The target is a transposase from Acinetobacter, or possibly one domain of it. The site runs along a helix bearing tyrosines and acidic side chains, through a loop, and onto short helical segments that include an exposed tryptophan.

Target sequence: MNNKEFVKELINTVSDEYIDTYQQIYSSTLIDNKIKKDPYWFDALTFYQSLSQKDKETLFKIIKQTTIDSTSTILGIIDGPVSLNQISGDFTLTYTENEKTIILNGDLQDEFLTQITERNSSQ

The starting design is an 86-residue minibinder that meets this surface with its third and fourth helices: MLSPERRAEVARELSRAAREYEEIRKMGKGEKKEAERRLFREAAERLNVLPEDVAALAFEQSMFLPSDERIAFVFGMVKAVRELQQ

Structure prediction before any mutation:
């Protein structure tokens, strides 16, 4: 495992698999009496079902972009360029496999942004 | 696409898995990680379905869980099913 491989699998998870799972929930979940008792999910599913197909597509473009931007910010916090209020120390993300440990962070945000740009340029 | 009978079977297995997940959430922090991994792997093996057939059913069958735990259960099940297809 190196940082390029970690970032690749992170992007696949958050921008592809997670987004696909949410799309299936929103597209396929029936609004029944159990859902009507969940104020958030009742509102969310009712709103989604009221949208045109074009607006549903736009909504998920927004969700995906927000997910990517939030993930980038988190990686920047772990690497150091993005500060947290009242925290002056450094963070270290380590990866351990078979009792071997490496330091994984330092360039995670830069690698993430590079790979996102490459994916957006591909057809 | 699942037949109505197959869909009902999958829903029952997901309901059982969601109940087991609820019990695992009550465990101590050190015990949860391996128990969750085992639960998802074993449930996915019994389901023998595609990831697109699981997400909504898993969501529906876990409605008794708080929303954040429900989503974690759904993602865990979908990921385990996907891993078996690879």
């Amino acid at each position: 495992m190196n940082n390029k491989e970690f970032v690749k699998e992170l992007i696949n998870t958050v921008s592809d698999e997670y987004i696909d799972t949410y799309q299936q929930i929103y597209s396929s979940t029936l609004i029944d009496n159990k859902i009507k008792k969940d104020p958030y999910w009742f509102d969310a599913l009712t709103f989604y079902q009221s949208l045109s197909q074009k607006d549903k597509e736009t909504l998920f473009k927004i969700i995906k972009q927000t997910t990517i931007d939030s993930t980038s910010t988190i990686l920047g916090i772990i690497d150091g360029p993005v500060s947290l209020n009242q925290i002056s120390g450094d963070f270290t993300l380590t990866y351990t496999e078979n009792e071997k440990t490496i330091i994984l962070n330092g360039d995670l945000q830069d690698e993430f942004l590079t790979q996102i740009t490459e994916r957006n340029s591909s057809q | 696409m699942l037949s109505p009978e197959r869909r009902a079977e999958v829903a029952r297995e997901l309901s059982r898995a969601a109940r087991e997940y609820e019990e695992i959430r009550k465990m101590g922090k050190g015990e949860k990680k391996e128990a969750e991994r085992r639960l998802f792997r074993e449930a996915a093996e019994r389901l023998n379905v595609l990831p697109e057939d699981v997400a909504a059913l898993a969501f529906e069958q876990s409605m008794f869980l708080p929303s954040d735990e429900r989503i974690a259960f759904v993602f865990g099940m979908v990921k385990a099913v996907r891993e078996l297809q690879q």

All structures here are computed, and every gain, loss or tie is a calculated estimate rather than a measurement. Each variant is compared with the parent sequence, the best design up to that point. Swaps are always in the binder.

The first variant combines E to D at position 52, E to A at 60, S to R at 67 and F to P at 75. In the parent, E52 grazes target Q24, E60 hydrogen-bonds to the backbone of target L30, S67 hydrogen-bonds to target W41, and F75 rests on target T13 and Y18. Predicted binding is weaker, and no reliable pose emerges. Proline may disturb the fourth helix, though the swaps cannot be separated.

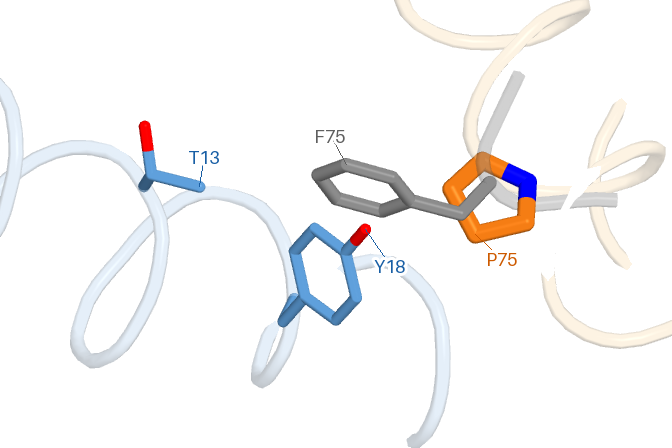
F to P at position 75 near target T13 and Y18, with the old side chain gray, the new one orange and target residues blue. Here and below, any dashes link polar atoms that lie close in one sampled model; some don't hold up in repeat predictions, and the text doesn't count them.

A to K at position 56 replaces a methyl group lying against target S28. The calculation disfavors it. The lysine hydrogen-bonds to the S28 backbone, but binder E60 loses its bond to target L30, suggesting that a long side chain here unsettles the fit against the loop.

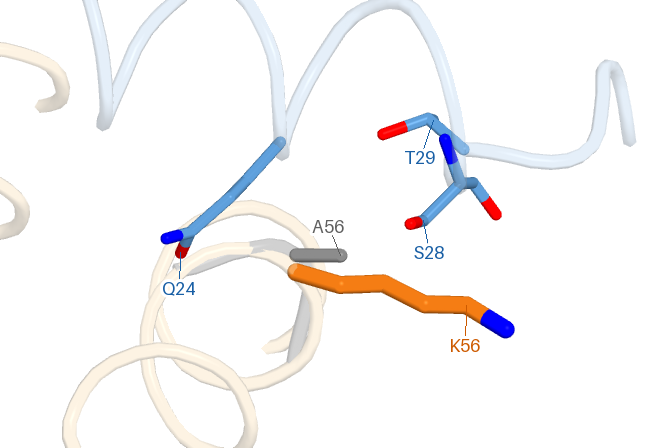
A to K at position 56, with target Q24, S28 and T29.

Next come R to H at position 70, F to M at 75 and K to A at 79. Binder R70 and K79 form salt bridges with target D38 and E17, respectively, and F75 sits between them. The predicted loss is large, with no dependable placement of the binder. Removing two positive charges that face acids is a plausible cause.

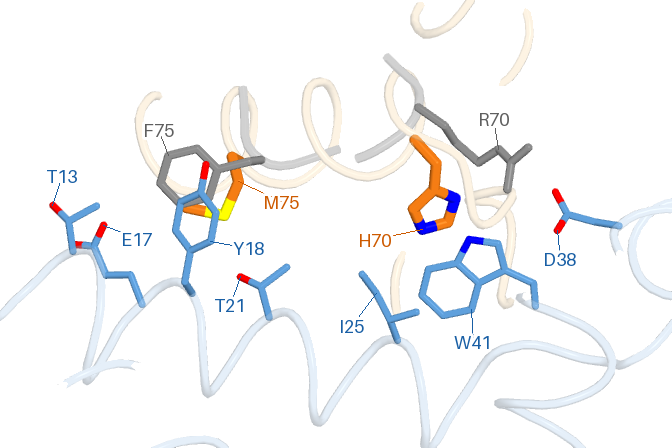
F to M at position 75 and R to H at 70, with target residues including Y18, D38 and W41.

Another variant makes E to D at position 60, F to I at 75, K to E at 79 and R to Q at 82. The first two old residues touch target L30 and the T13/Y18 patch, and the other two meet target E17. Predicted binding is much weaker and the pose uncertain. One likely liability is an acid placed opposite E17.

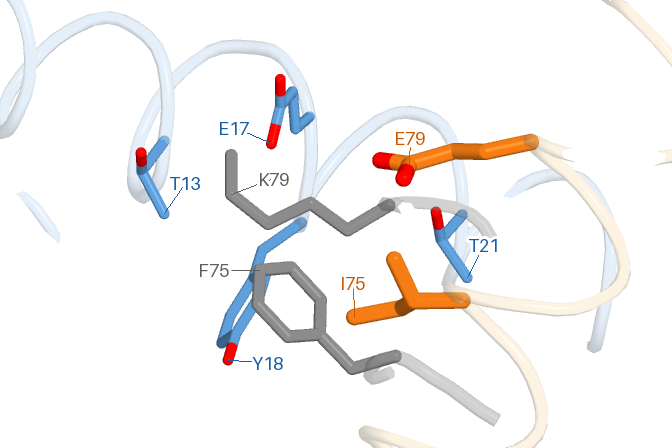
F to I at position 75 and K to E at 79, with target T13, E17, Y18 and T21.

E to Y at position 52, D to H at 53, S to Y at 67 and F to Y at 75 put rings at four positions. Binder D53 has no lasting contact, while the others touch target Q24, W41 and the T13/Y18 patch. The calculation strongly disfavors the set. Added bulk may be responsible, but there is no trustworthy structure to show it.

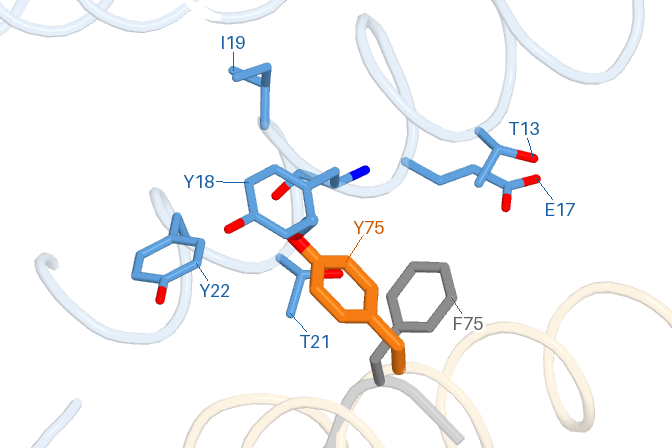
F to Y at position 75, with target residues including Y18, T21 and Y22.

K to R at position 79 alters the partner of target E17. Predicted binding is stronger, and this variant becomes the parent. Arginine keeps the salt bridge and adds a hydrogen bond to target T13, probably because its broad guanidinium group can serve two partners. Elsewhere, binder E60 gains contacts with target T29 and K34, and S67 loses its bond to target W41.

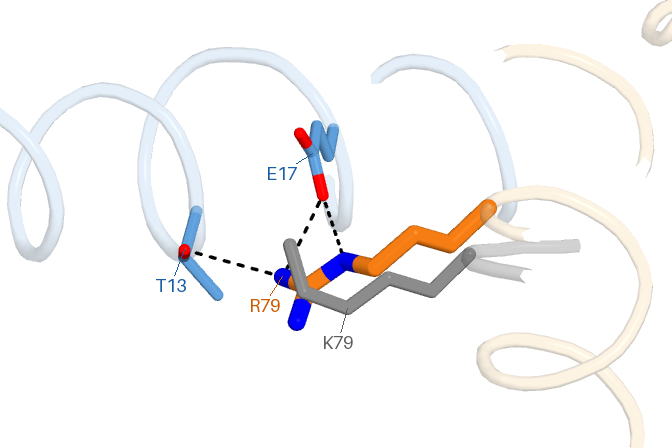
K to R at position 79, with target T13 and E17.

The following variant has E to L at position 52, F to Q at 59, R to I at 70 and F to S at 75. Binder E52 skims target Q24 and R70 pairs with target D38; F59 covers target I25, T29 and W41, and F75 now lies on target Y18, T21 and Y22. A large predicted loss follows, without a settled pose. Making both phenylalanines polar probably strips away much of the hydrophobic contact.

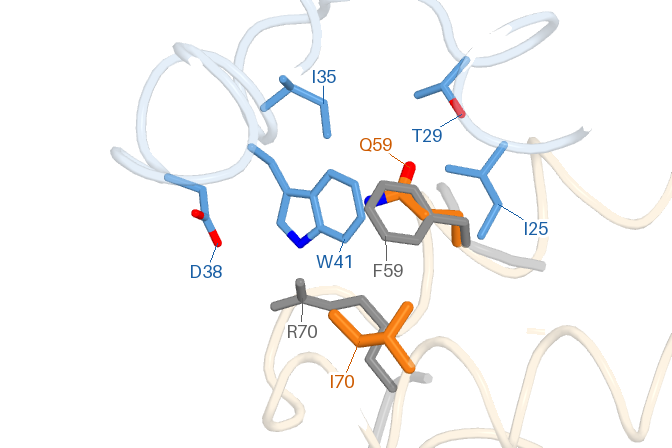
F to Q at position 59 and R to I at 70, with target I25, T29, I35, D38 and W41.

R to K at position 7, E to H at 60, F to A at 75 and R to K at 79 are tested together. Binder R7 brushes target L30, E60 holds the target loop, F75 covers the target tyrosines, and R79 links target T13 and E17. Predicted binding is weaker. Histidine adds a hydrogen bond to target D32, but alanine does not reach target Y22 and lysine gives up T13. Those losses may outweigh the new contacts.

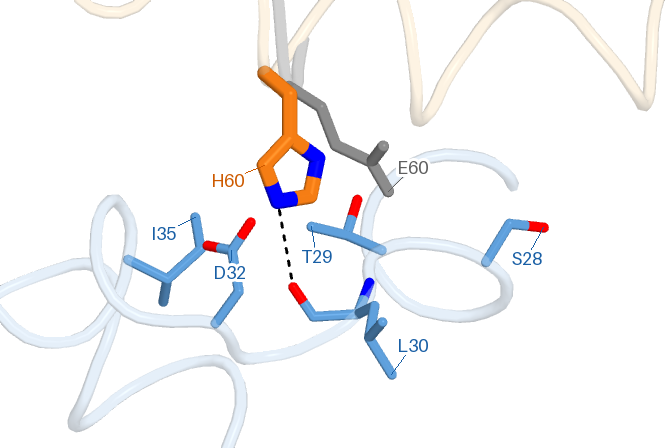
E to H at position 60, with target S28, T29, L30, D32 and I35.

E to S at position 52, A to S at 56 and I to L at 71 change residues touching target Q24, S28 and T29, and Y22, respectively. Predicted binding is essentially unchanged, and the parent stays. Binder S56 keeps only S28, and L71 just reaches Y22. These light contacts seem to tolerate modest changes.

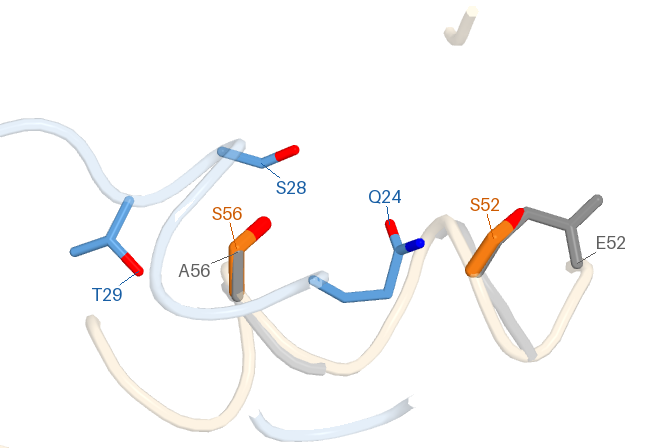
A to S at position 56 and E to S at 52, with target Q24, S28 and T29.

R to W at position 70 replaces the partner of target D38. Predicted binding is far weaker, and the calculation cannot place the binder with assurance. A rigid, neutral indole probably suits this spot beside an acid less well than a flexible cation.

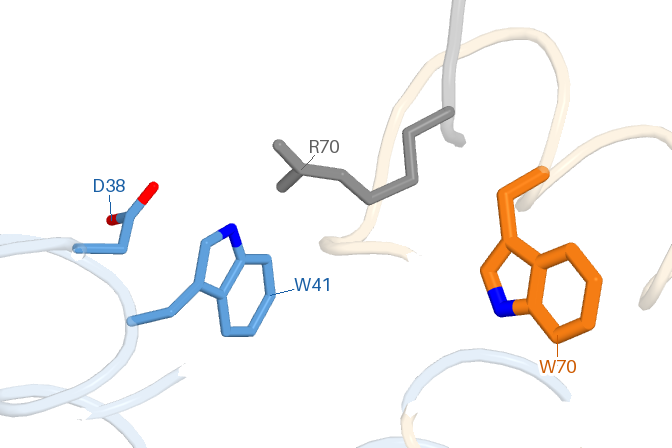
R to W at position 70, with target D38 and W41.

The same swap returns with P to I at position 51, F to Y at 59 and M to W at 63. Binder P51 grazes target Q24, F59 covers target I25, T29 and W41, and M63 lies on target I35 and D38. This too is strongly disfavored by the calculation. The binder shifts: Y59 hydrogen-bonds to target D32, W70 lies on target K34, I35 and W41, and E60 loses its loop contacts. The larger rings seem to fit only at the expense of the original arrangement.

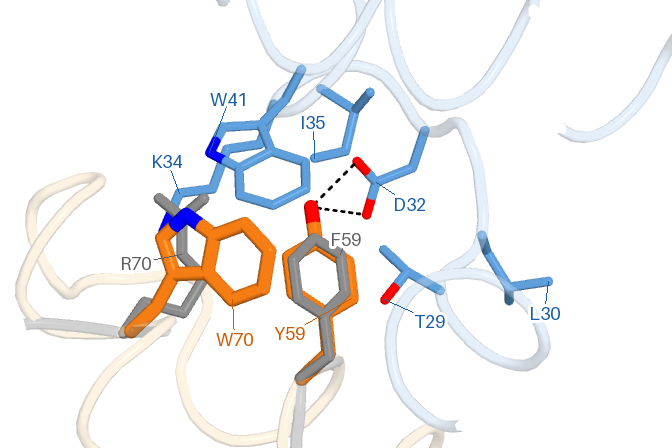
F to Y at position 59 and R to W at 70, with the old binder laid onto the new pose near target D32, K34, I35 and W41.

A to T at position 55, F to I at 59, E to W at 60 and F to M at 75 alter contacts with target Q24, the I25/W41 patch, the loop and the tyrosines. The result is a large predicted loss and an unresolved pose, so no single cause can be assigned.

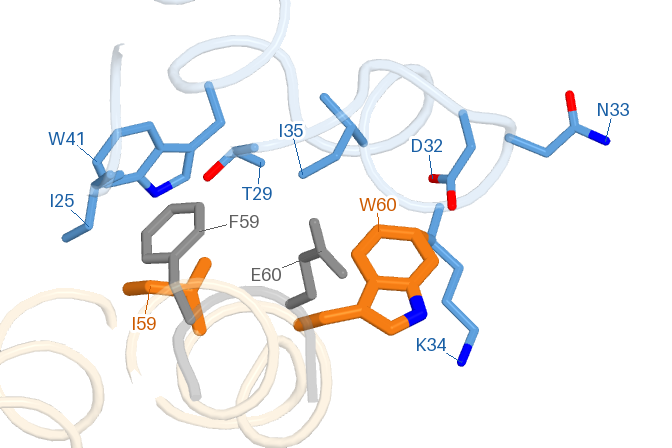
E to W at position 60 and F to I at 59, with target residues including I25, T29, D32 and W41.

F to Y at position 59, E to Y at 60, M to H at 63 and R to F at 70 replace residues spanning target I25 to W41. Predicted binding is much weaker, and no convincing complex forms. Four rings may crowd this stretch.

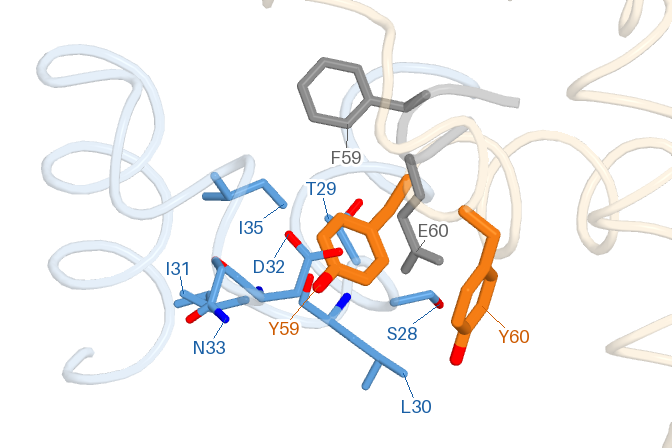
F to Y at position 59 and E to Y at 60, with the variant laid onto the parent's pose near target T29, L30, D32 and I35.

M to S at position 63 shortens the side chain resting on target I35 and D38. This one swap brings a large predicted loss and leaves the pose in doubt. Methionine's long nonpolar chain probably supplies packing that serine cannot.

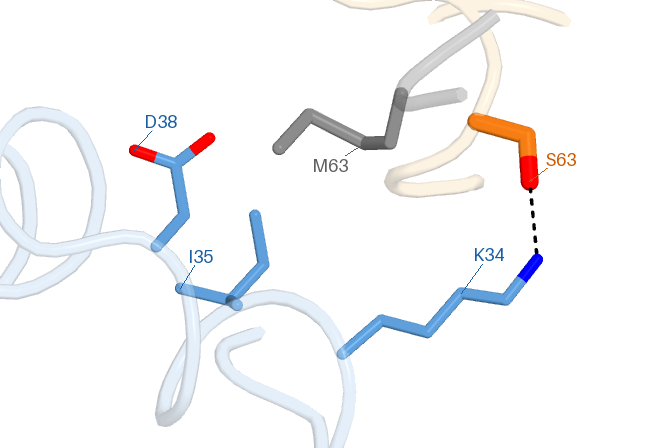
M to S at position 63, with target K34, I35 and D38.

E to R at position 52, E to W at 60 and R to M at 82 change the loop-binding glutamate and two faint contacts, with target Q24 and E17. The calculation heavily disfavors the variant. Binder M82 lies against E17, and W60 hydrogen-bonds to target D32 but no longer holds target T29 or the L30 backbone. Losing that grip may be the main cost.

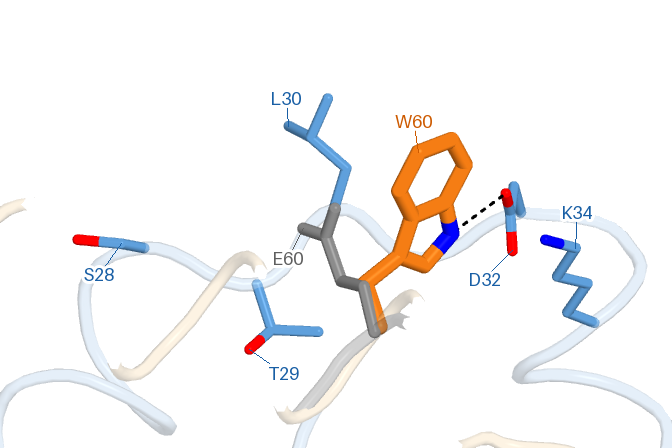
E to W at position 60, with target S28, T29, L30, D32 and K34.

A to G at position 56, E to Q at 60 and S to E at 67 involve residues touching target S28 and T29, the loop, and, faintly, W41. They give a predicted gain and form the new parent. The backbone of binder G56 hydrogen-bonds to S28, Q60 keeps the bond to target L30, and E67 bonds to W41, although R70 loses its salt bridge. Glycine may allow a closer approach, and glutamine removes a negative charge near target D32, but the credit belongs to the set.

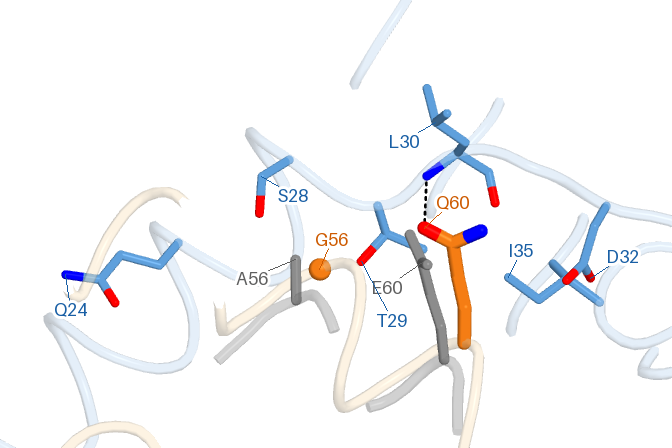
E to Q at position 60 and A to G at 56, with target residues including S28, T29, L30 and D32.

F to L at position 59, Q to E at 61, F to P at 64 and I to M at 71 follow. Binder F59 covers target I25, T29, I35 and W41, I71 touches target Y22, and the other two make no persistent contact. Predicted binding is stronger, and all four swaps carry forward. Leucine keeps the same partners, M71 reaches W41 as well as Y22, and E61 forms a salt bridge with target K34 despite lying near D32. Binder Q60 gains a hydrogen bond to D32, while E67 leaves W41. Better packing and the new charge pair may both contribute.

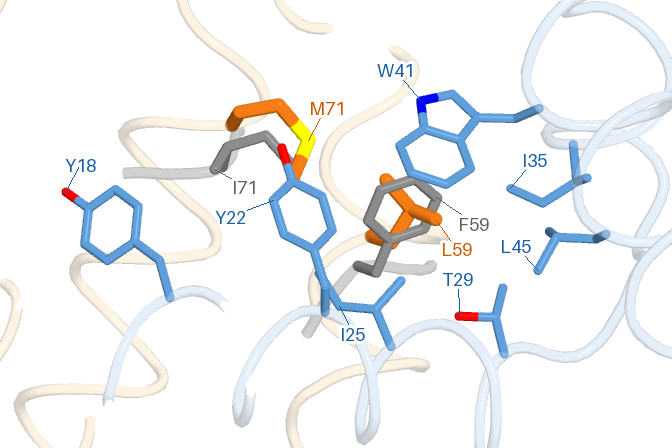
F to L at position 59 and I to M at 71, with target residues including Y22, I25, I35 and W41.

P to G at position 51, E to A at 52, P to A at 64 and F to Y at 75 change three glancing contacts, with target Q24, S28 and K34, and the ring on target Y18, T21 and Y22. Predicted binding is far weaker. Binder A52 gains a backbone hydrogen bond to S28, and Y75 bonds to target E17 but leaves T21 and Y22. The hydroxyl may draw the ring off its seat, and removing two prolines may loosen the binder.

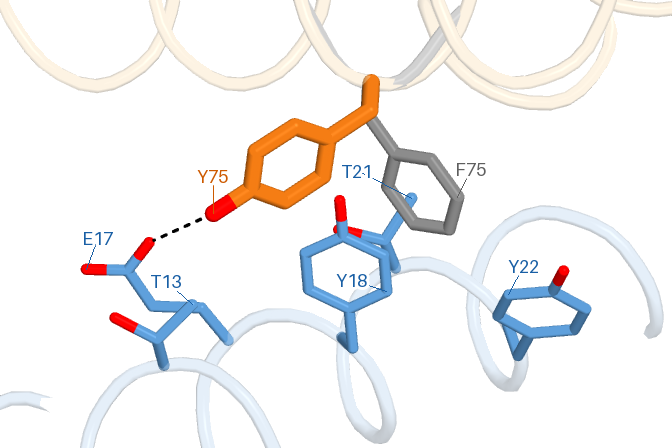
F to Y at position 75, with target T13, E17, Y18, T21 and Y22.

The best design overall is the parent that carries G56, L59, Q60, E61, P64, E67, M71 and R79: MLSPERRAEVARELSRAAREYEEIRKMGKGEKKEAERRLFREAAERLNVLPEDVAGLALQESMPLPEDERMAFVFGMVRAVRELQQ

Its predicted binding is far stronger than that of the starting design. The interface is modelled with confidence and includes the salt bridge from binder R70 to target D38.

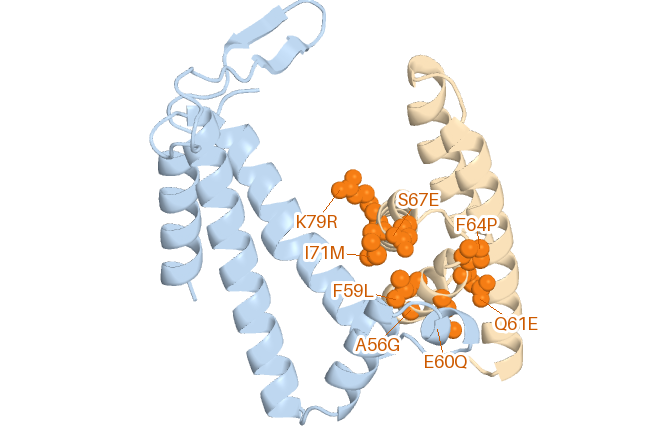
The final complex, with the target pale blue, the binder pale orange and side chains that differ from the start as orange spheres.

The predictions favor a nonpolar center on the binder: leucine or phenylalanine at 59 against target I25, I35 and W41, methionine at 63 on I35, methionine at 71 on Y22 and W41, and phenylalanine at 75 on Y18, T21 and Y22. Every variant replacing F75 is disfavored, although none changes it alone. Along the target loop, they favor a very small residue at 56 and glutamine at 60, bonded to the L30 backbone and D32. At the edges, they favor complementary charges, with arginines at 79 and 70 facing target E17 and D38, and glutamate at 61 facing K34. They disfavor lysine at 56, serine at 63, tryptophan at 70 and combinations that put large rings at 60 or 63, and they suggest that a new hydrogen bond seldom makes up for displacing an established contact.